# Substitutions in a minibinder against ComFB

The target, competence protein ComFB from Anaerovibrio: MVDIMAGKLTSDMLKDLTVTNVMEMVVDEQFPIVMQKFPGACCCTQCLSDIKALALNNLKPHYVSSDRGNLFERINTSDMMVKVDVLRAMTEAAEKVTRNPRHE

The starting 67-residue minibinder: QNLGLSPREMEAEEEDKLEQGLRQARAKREEGEEEGEEVLSEAEVRRRVRRAFRAIRRALRRARAAQ

Folding the sequences together gives this model.
């Protein structure tokens, strides 16, 4: 038997972990508001993914391991700076991606 | 009012100086910065919010100018 301590930690267990960057949830909530300010922007999956990734890379992550619905509601109601910083990062990302889209 | 100088140029310089000051303060504190950063005064929160809205407005003006 060569899989003794590997039974404690397997790659399948890692795939099932529930770890969420709360900033991603806030970004998803703000997406329609931000994109309304860029009426000429491409909204294809690649462009939206590029905007989201660029915005998240310019935000300090907030990782949590609990029910994301509960945590999102707590953060959303108590931290105006998070919402504004998300709007800033997304607006800058949308401007950059719209100026130089990567969709082909 | 300063009609001979771009408001964006003056605000950008002040934003850079403030941002540099915040980064230097974080570097001096080291470990506390990574975990205890969530406790900001309301005045600091308001200043950061104002900076964020200026950046938002700047990005929107760039996007409109490129159309």
């Amino acid at each position: 038997m060569v899989d003794i301590m590997a039974g404690k930690l397997t790659s399948d267990m890692l795939k099932d972990l529930t770890v969420t960057n709360v900033m991603e949830m806030v970004v998803d909530e703000q997406f329609p508001i931000v994109m309304q300010k860029f009426p000429g922007a491409c909204c294809c999956t690649q462009c939206l993914s590029d905007i989201k990734a660029l915005a998240l890379n310019n935000l300090k992550p907030h990782y949590v391991s609990s029910d994301r619905g509960n945590l999102f509601e707590r953060i959303n109601t108590s931290d105006m700076m998070v919402k504004v910083d998300v709007l800033r990062a997304m607006t800058e990302a949308a401007e950059k991606v719209t100026r130089n889209p990567r969709h082909e | 009012q300063n009609l001979g100088l771009s408001p964006r140029e003056m605000e950008a310089e002040e934003e850079d100086k403030l941002e540099q000051g915040l980064r230097q303060a974080r570097a001096k504190r080291e470990e506390g910065e990574e975990e205890g950063e969530e406790v900001l005064s309301e005045a600091e929160v308001r200043r950061r919010v104002r900076r964020a809205f200026r950046a938002i407005r700047r990005a929107l003006r760039r996007a409109r100018a490129a159309q």

The target site combines hydrophobic residues (Phe38, Met80, Met81, Val84, Leu87) with polar and charged ones (Lys37, Asp79, Arg88, Thr91, Glu92, Glu95). The starting binder lies across it mainly through its second helix. All structures and binding outcomes here are computed, and none comes from an assay.

Each design makes two substitutions in the template, the best binder so far, and is compared with it. Substituted residues always belong to the binder, and their contact partners to the target.

## 1. Glu38 and Ala52

This design has asparagine in place of Glu38, a loop residue without steady contact, and tryptophan in place of Ala52, which rests against Arg88. With both included, the binder is predicted to underperform the template. No reliable pose emerges, perhaps because the indole is too bulky.

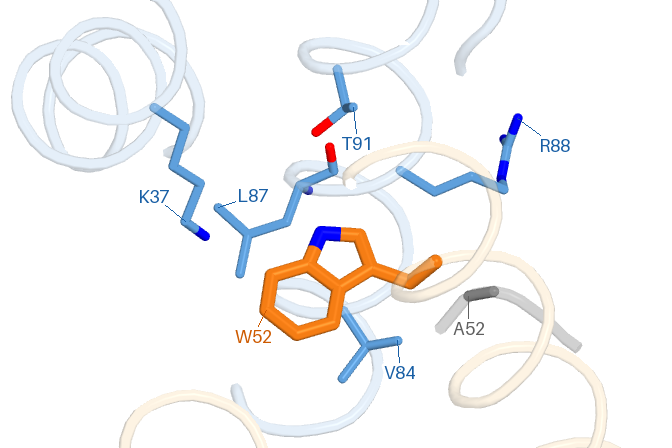
Tryptophan in place of Ala52 near target Val84, Leu87 and Arg88, with the old side chain gray, the new orange and target residues blue. In every panel, a dashed line is a polar contact in that particular model; the description keeps to bonds found in a majority of the models.

## 2. Ala52 and Leu60

Leucine stands in place of Ala52, beside Arg88, and glycine in place of Leu60, which meets Lys37, Phe38 and Thr91. The variant is expected to bind less tightly than the template. Its placement is uncertain; glycine may both remove packing and loosen the helix.

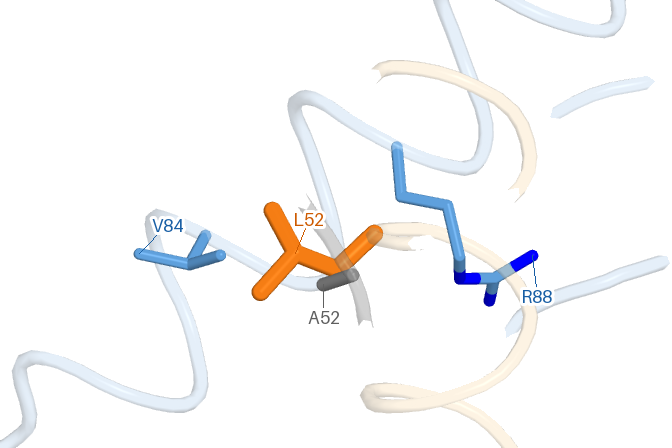
Leucine in place of Ala52, overlaid on the template's pose, with target Val84 and Arg88.

## 3. Arg48 and Arg62

Here leucine is in place of Arg48, which lies against Met81, and lysine in place of Arg62, which touches Glu95 near the like-charged Arg99. Relative to the template, predicted binding deteriorates. Without a dependable pose, neither substitution can be singled out.

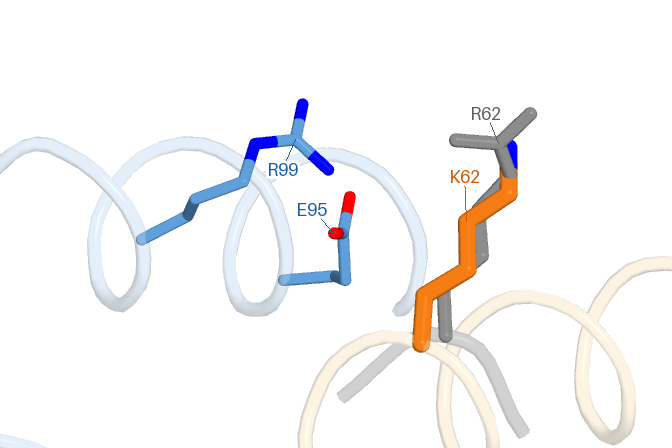
Lysine in place of Arg62, with target Glu95 and Arg99.

## 4. Ala52 and Ala59

Aspartate goes in place of Ala52, next to Arg88, and arginine in place of Ala59, which contacts Thr91 and Glu92. For this binder, the pair hinders modelled binding. The pose is unresolved. Although both charges complement nearby target residues, these close-packed positions may accommodate charge poorly.

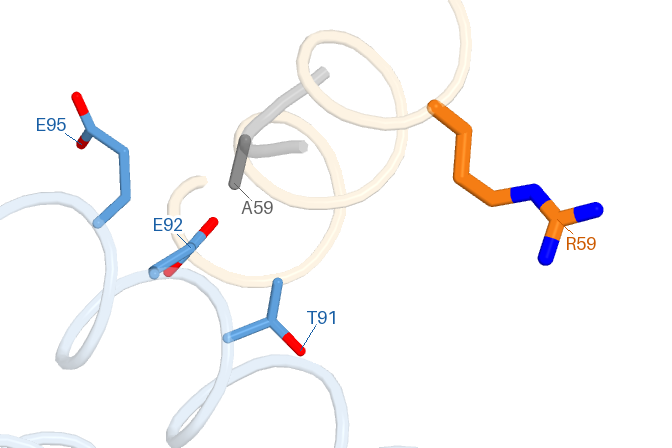
Arginine in place of Ala59, overlaid on the template's pose, with target Thr91, Glu92 and Glu95.

## 5. Glu38 and Arg62

The substitutions are aspartate in place of Glu38, which lacks a steady partner, and leucine in place of Arg62, beside Glu95. The predictions suggest weaker binding than the template's. No trustworthy pose results; losing attraction to Glu95 may outweigh any relief of repulsion from Arg99.

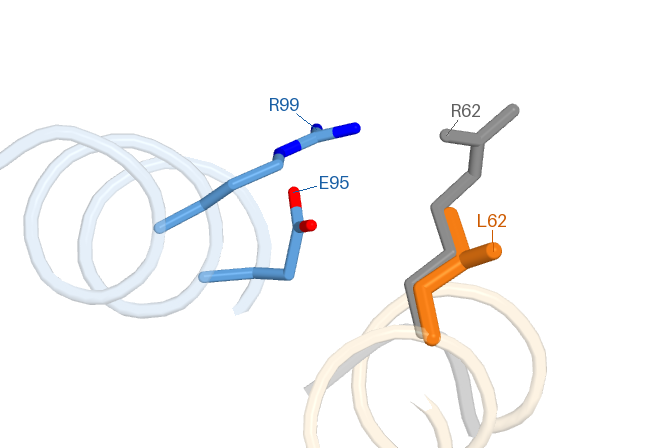
Leucine in place of Arg62, with target Glu95 and Arg99.

## 6. Val49 and Ala52

This design has glutamate in place of Val49, which grazes Met81 and Val84, and glutamine in place of Ala52, against Arg88. With these present, the binder is expected to trail the template. It cannot be placed reliably, plausibly because longer polar side chains suit this largely hydrophobic patch poorly.

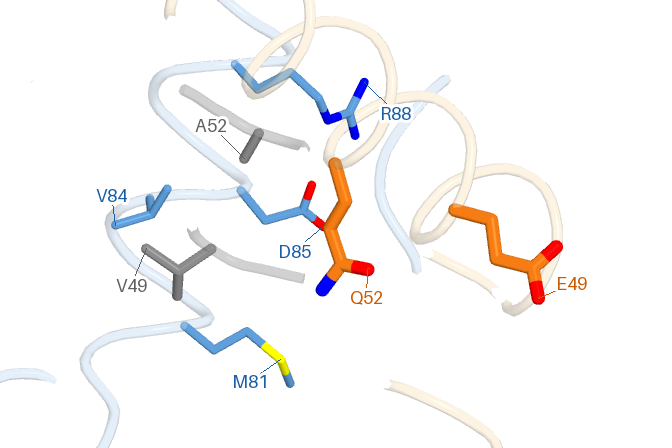
Glutamate in place of Val49 and glutamine in place of Ala52, overlaid on the template's pose, with target Met81, Val84 and Arg88.

## 7. Glu14 and Glu34

Asparagine is put in place of both Glu14, in the first helix, and Glu34, in the loop; neither has a steady contact. The variant is predicted to bind far more tightly and becomes the template. The asparagines also lack steady contacts, but the pose shifts and binder Val49 meets Met80. The contacts do not explain so large a gain.

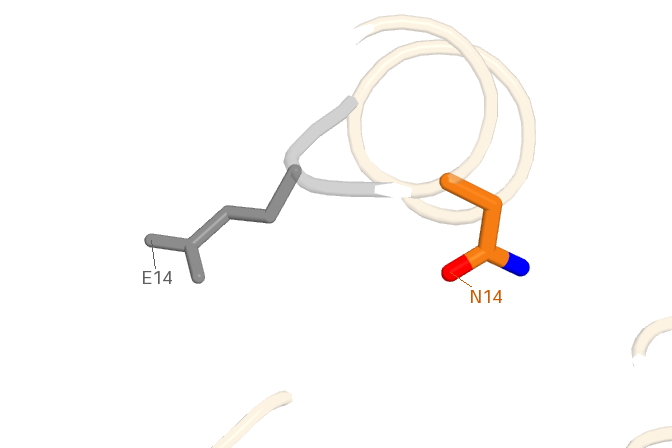
Asparagine in place of Glu14, with the old binder overlaid on the new pose and no target residue close enough to draw.

## 8. Glu11 and Lys17

Arginine stands in place of Glu11, which has no steady partner, and phenylalanine in place of Lys17, which only brushes Met80. Computed binding improves, and this design becomes the template.

Arg11 makes no steady contact, whereas Phe17 nestles against Met80, Lys83, Val84 and Leu87. The ring probably suits this mostly nonpolar patch better than a charge, though its effect is not isolated. As the pose shifts, binder Leu5 reaches Lys37, Glu13 forms a salt bridge with that lysine, and Gln20 meets Met80. Binder Val49 leaves Met80, and Ala52 leaves Arg88.

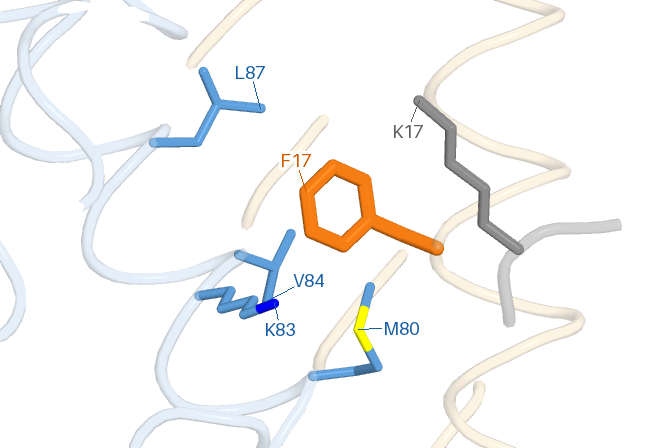
Phenylalanine in place of Lys17, with target Met80, Lys83, Val84 and Leu87.

## 9. Leu5 and Ala52

Here methionine is in place of Leu5, which touches Lys37, and phenylalanine in place of Ala52, now against Val84. The pair greatly hinders predicted binding, and no credible pose remains. Every larger residue tried at 52 accompanies a loss, suggesting limited room, although each comes with a second substitution.

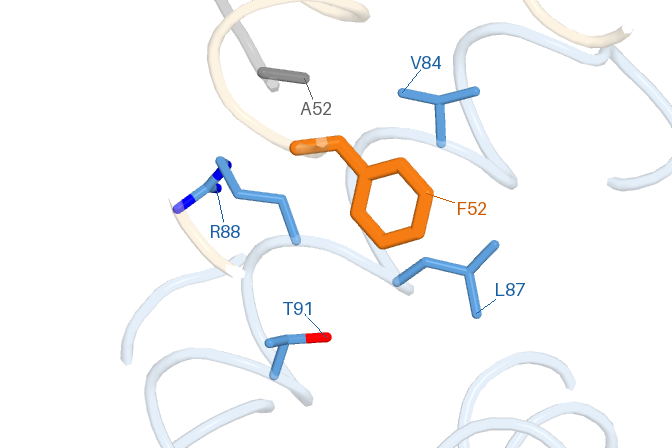
Phenylalanine in place of Ala52, with target Val84, Leu87, Arg88 and Thr91.

## 10. Ile56 and Ala63

Lysine goes in place of Ile56, which sits against Leu87, Arg88 and Thr91, and glycine in place of Ala63, which skims Glu95. In the model, this variant seems to bind far less strongly than the template. Its pose is indeterminate. Lysine probably disrupts a hydrophobic anchor while bringing positive charge near Arg88.

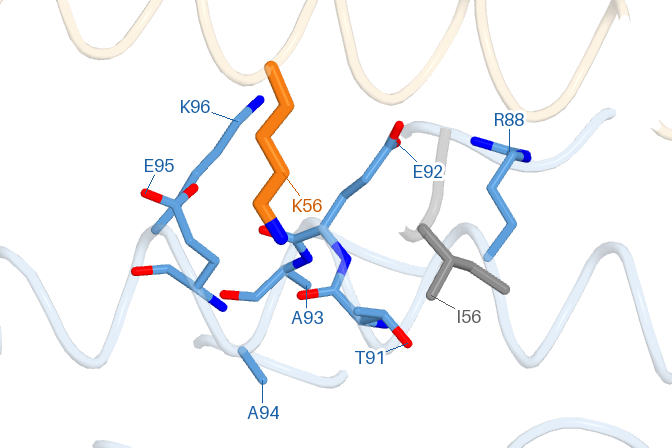
Lysine in place of Ile56, overlaid on the template's pose, with target Arg88, Thr91 and Glu95.

## 11. Asn14 and Val39

This design restores glutamate in place of Asn14 and has isoleucine in place of Val39, in the loop; neither old residue has a steady contact. With both included, the binder is predicted to outbind the template, and it takes over that role. Neither new residue gains a steady partner, so contacts leave the improvement unexplained. Asn14, at least, appears dispensable.

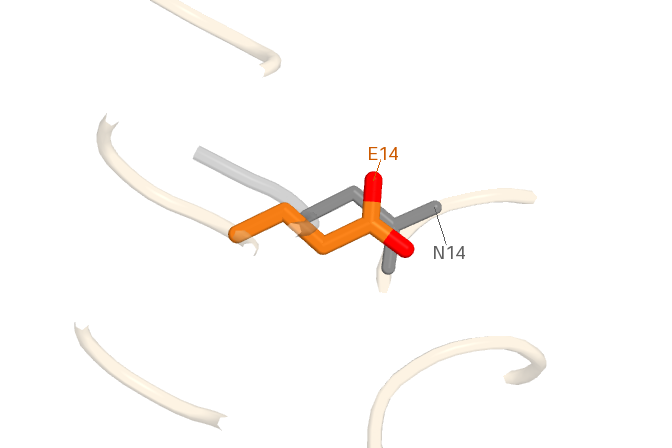
Glutamate in place of Asn14, with no target residue close enough to draw.

## 12. Phe17 and Ile56

Methionine stands in place of Phe17, which contacts Met80, Lys83, Val84 and Leu87, and aspartate in place of Ile56, which contacts Lys37, Leu87, Arg88 and Thr91. The variant is expected to bind far less tightly than the template.

Met17 keeps the ring's partners, but Asp56 retains only Lys37, through a salt bridge. The pose shifts: binder Phe53 leaves Val84, Ala55 leaves Arg88, and Arg51 approaches the like-charged Arg88. Since either charge at 56 accompanies a large loss, hydrophobic packing probably matters most there.

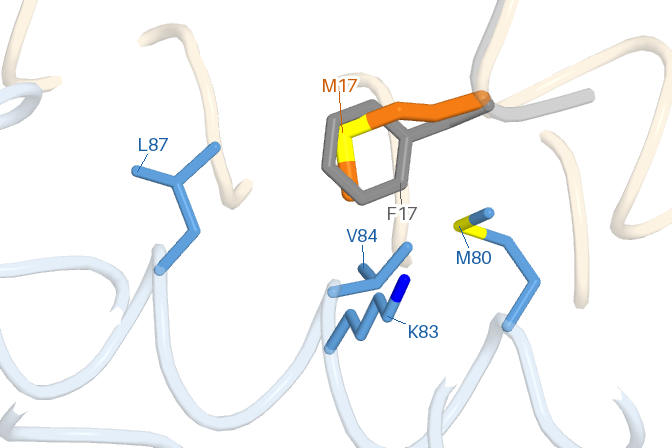
Methionine in place of Phe17, with target Met80, Lys83, Val84 and Leu87.

## 13. Gln24 and Glu35

Leucine is put in place of Gln24, and aspartate in place of Glu35, which grazes Arg74. Gln24 hydrogen-bonds to the backbone of Ser78 and Met80 and rests against Asp79 and Met80. Relative to the template, predicted binding declines. Leu24 touches only Asp79, and Asp35 has no steady partner. The lost hydrogen bonds are the likelier cause.

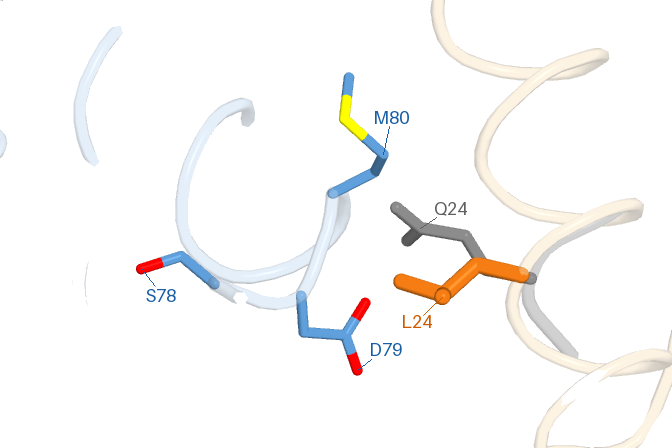
Leucine in place of Gln24, with target Ser78, Asp79 and Met80.

## 14. Gln20 and Gln24

Here isoleucine is in place of Gln20, against Met80, and asparagine in place of Gln24, the backbone's hydrogen-bonding partner. For this binder, the pair hinders computed binding. Ile20 keeps its contact, but Asn24 merely brushes Met80. Its amide, one methylene shorter, apparently cannot reach the target backbone.

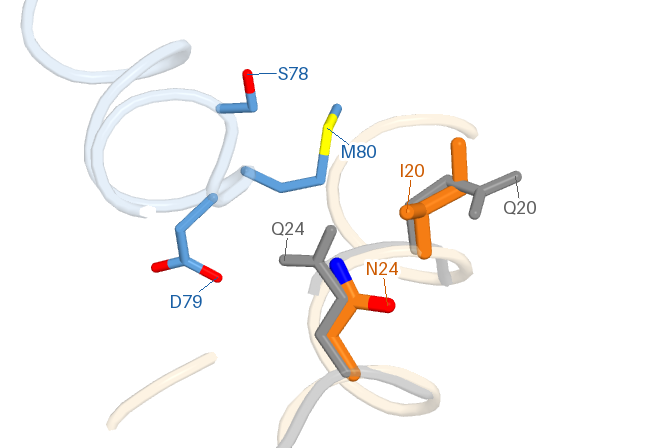
Isoleucine in place of Gln20 and asparagine in place of Gln24, with target Ser78, Asp79 and Met80.

## 15. Gln24 and Arg62

Alanine goes in place of Gln24, which grips the Ser78–Met80 segment, and asparagine in place of Arg62, against Glu95. The predictions indicate weaker binding than the template's. Ala24 has no steady contact, while Asn62 still touches Glu95 but carries no charge. Either loss could contribute.

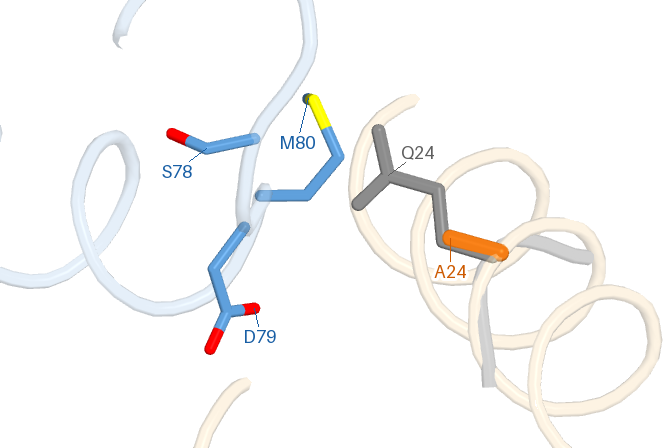
Alanine in place of Gln24, with target Ser78, Asp79 and Met80.

## 16. Met10 and Arg62

This design has arginine in place of Met10, which lies along Lys37, and valine in place of Arg62, beside Glu95. With both present, the binder is expected to fall far behind the template. Arg10 loses the contact, possibly repelled by the lysine. Val62 stays against Glu95, joined by binder Ala59, but offers no complementary charge and is less suited to a helix.

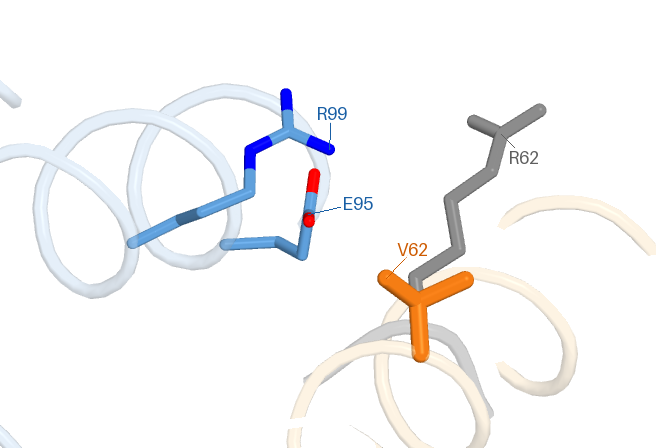
Valine in place of Arg62, with target Glu95 and Arg99.

## 17. Leu3 and Ala59

Alanine stands in place of Leu3, which skims Pro39, and isoleucine in place of Ala59, against Thr91 and Glu92. The variant is predicted to bind about as well as the template, which is retained. Ala3 still skims Pro39, and Ile59 adds Glu95 to its partners. Binder Arg62 loses Glu95 and Ala63 loses Phe38, so the changes may cancel.

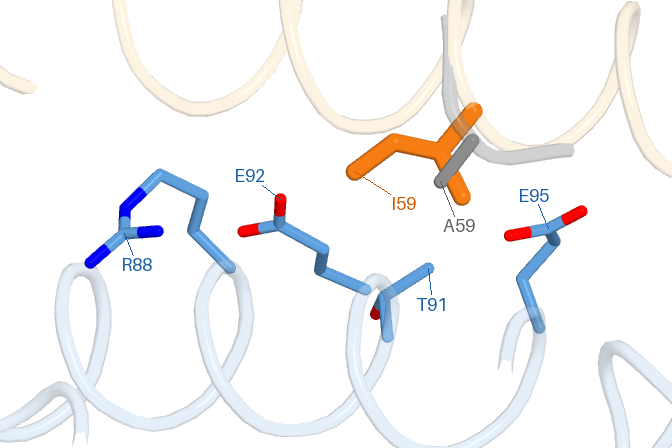
Isoleucine in place of Ala59, with target Thr91, Glu92 and Glu95.

## 18. Glu13 and Gln24

Methionine is put in place of Glu13, the salt-bridge partner of Lys37, and alanine in place of Gln24, which bonds to the target backbone. Relative to the template, modelled binding deteriorates. Met13 only grazes Lys37 and Leu87, Ala24 lacks steady contact, and binder Leu60 leaves Lys37. Losing both polar anchors probably accounts for the decline.

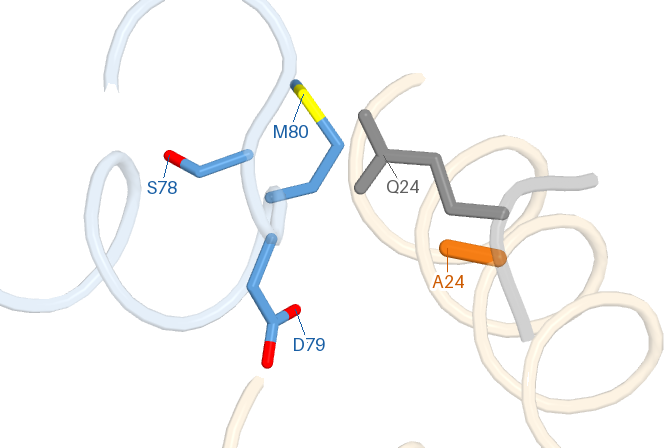
Alanine in place of Gln24, with target Ser78, Asp79 and Met80.

## The resulting binder

Design 11 is the best overall: QNLGLSPREMRAEEEDFLEQGLRQARAKREEGENEGEEILSEAEVRRRVRRAFRAIRRALRRARAAQ

It differs from the start by Arg11, Phe17, Asn34 and Ile39, of which only Phe17 steadily contacts the target. Its interface is confidently modelled, and its predicted binding is far better than the starting design's.

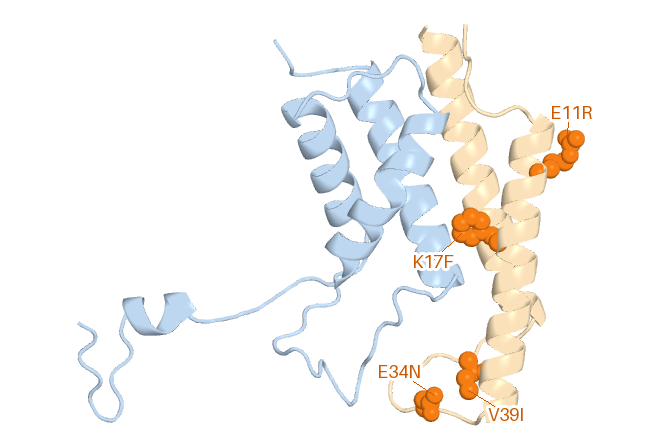
The final complex, with the target pale blue, the binder pale orange and side chains that differ from the start as orange spheres.

## What the target asks of a binder

Because substitutions come in pairs, preferences at single positions remain inferences. The predictions favor a hydrophobic centre spanning both binder helices: Phe17 against target Met80, Val84 and Leu87, Ile56 against Leu87, Arg88 and Thr91, and Leu60 against Lys37 and Phe38. Binder Leu40, Val45, Arg48 and Val49 cover target Met81, while Phe53 and a small Ala52 meet Val84.

Around this centre, they favor binder Gln24, long and polar enough to reach the target backbone, Glu13 and Met10 beside target Lys37, and Arg62 beside target Glu95. Binder Lys28 adds a salt bridge to target Asp79, and position 59 appears to tolerate alanine or isoleucine. The predictions disfavor enlarging binder residue 52, placing charge at 56, shortening residue 24 or making it nonpolar, and introducing glycine into the second helix.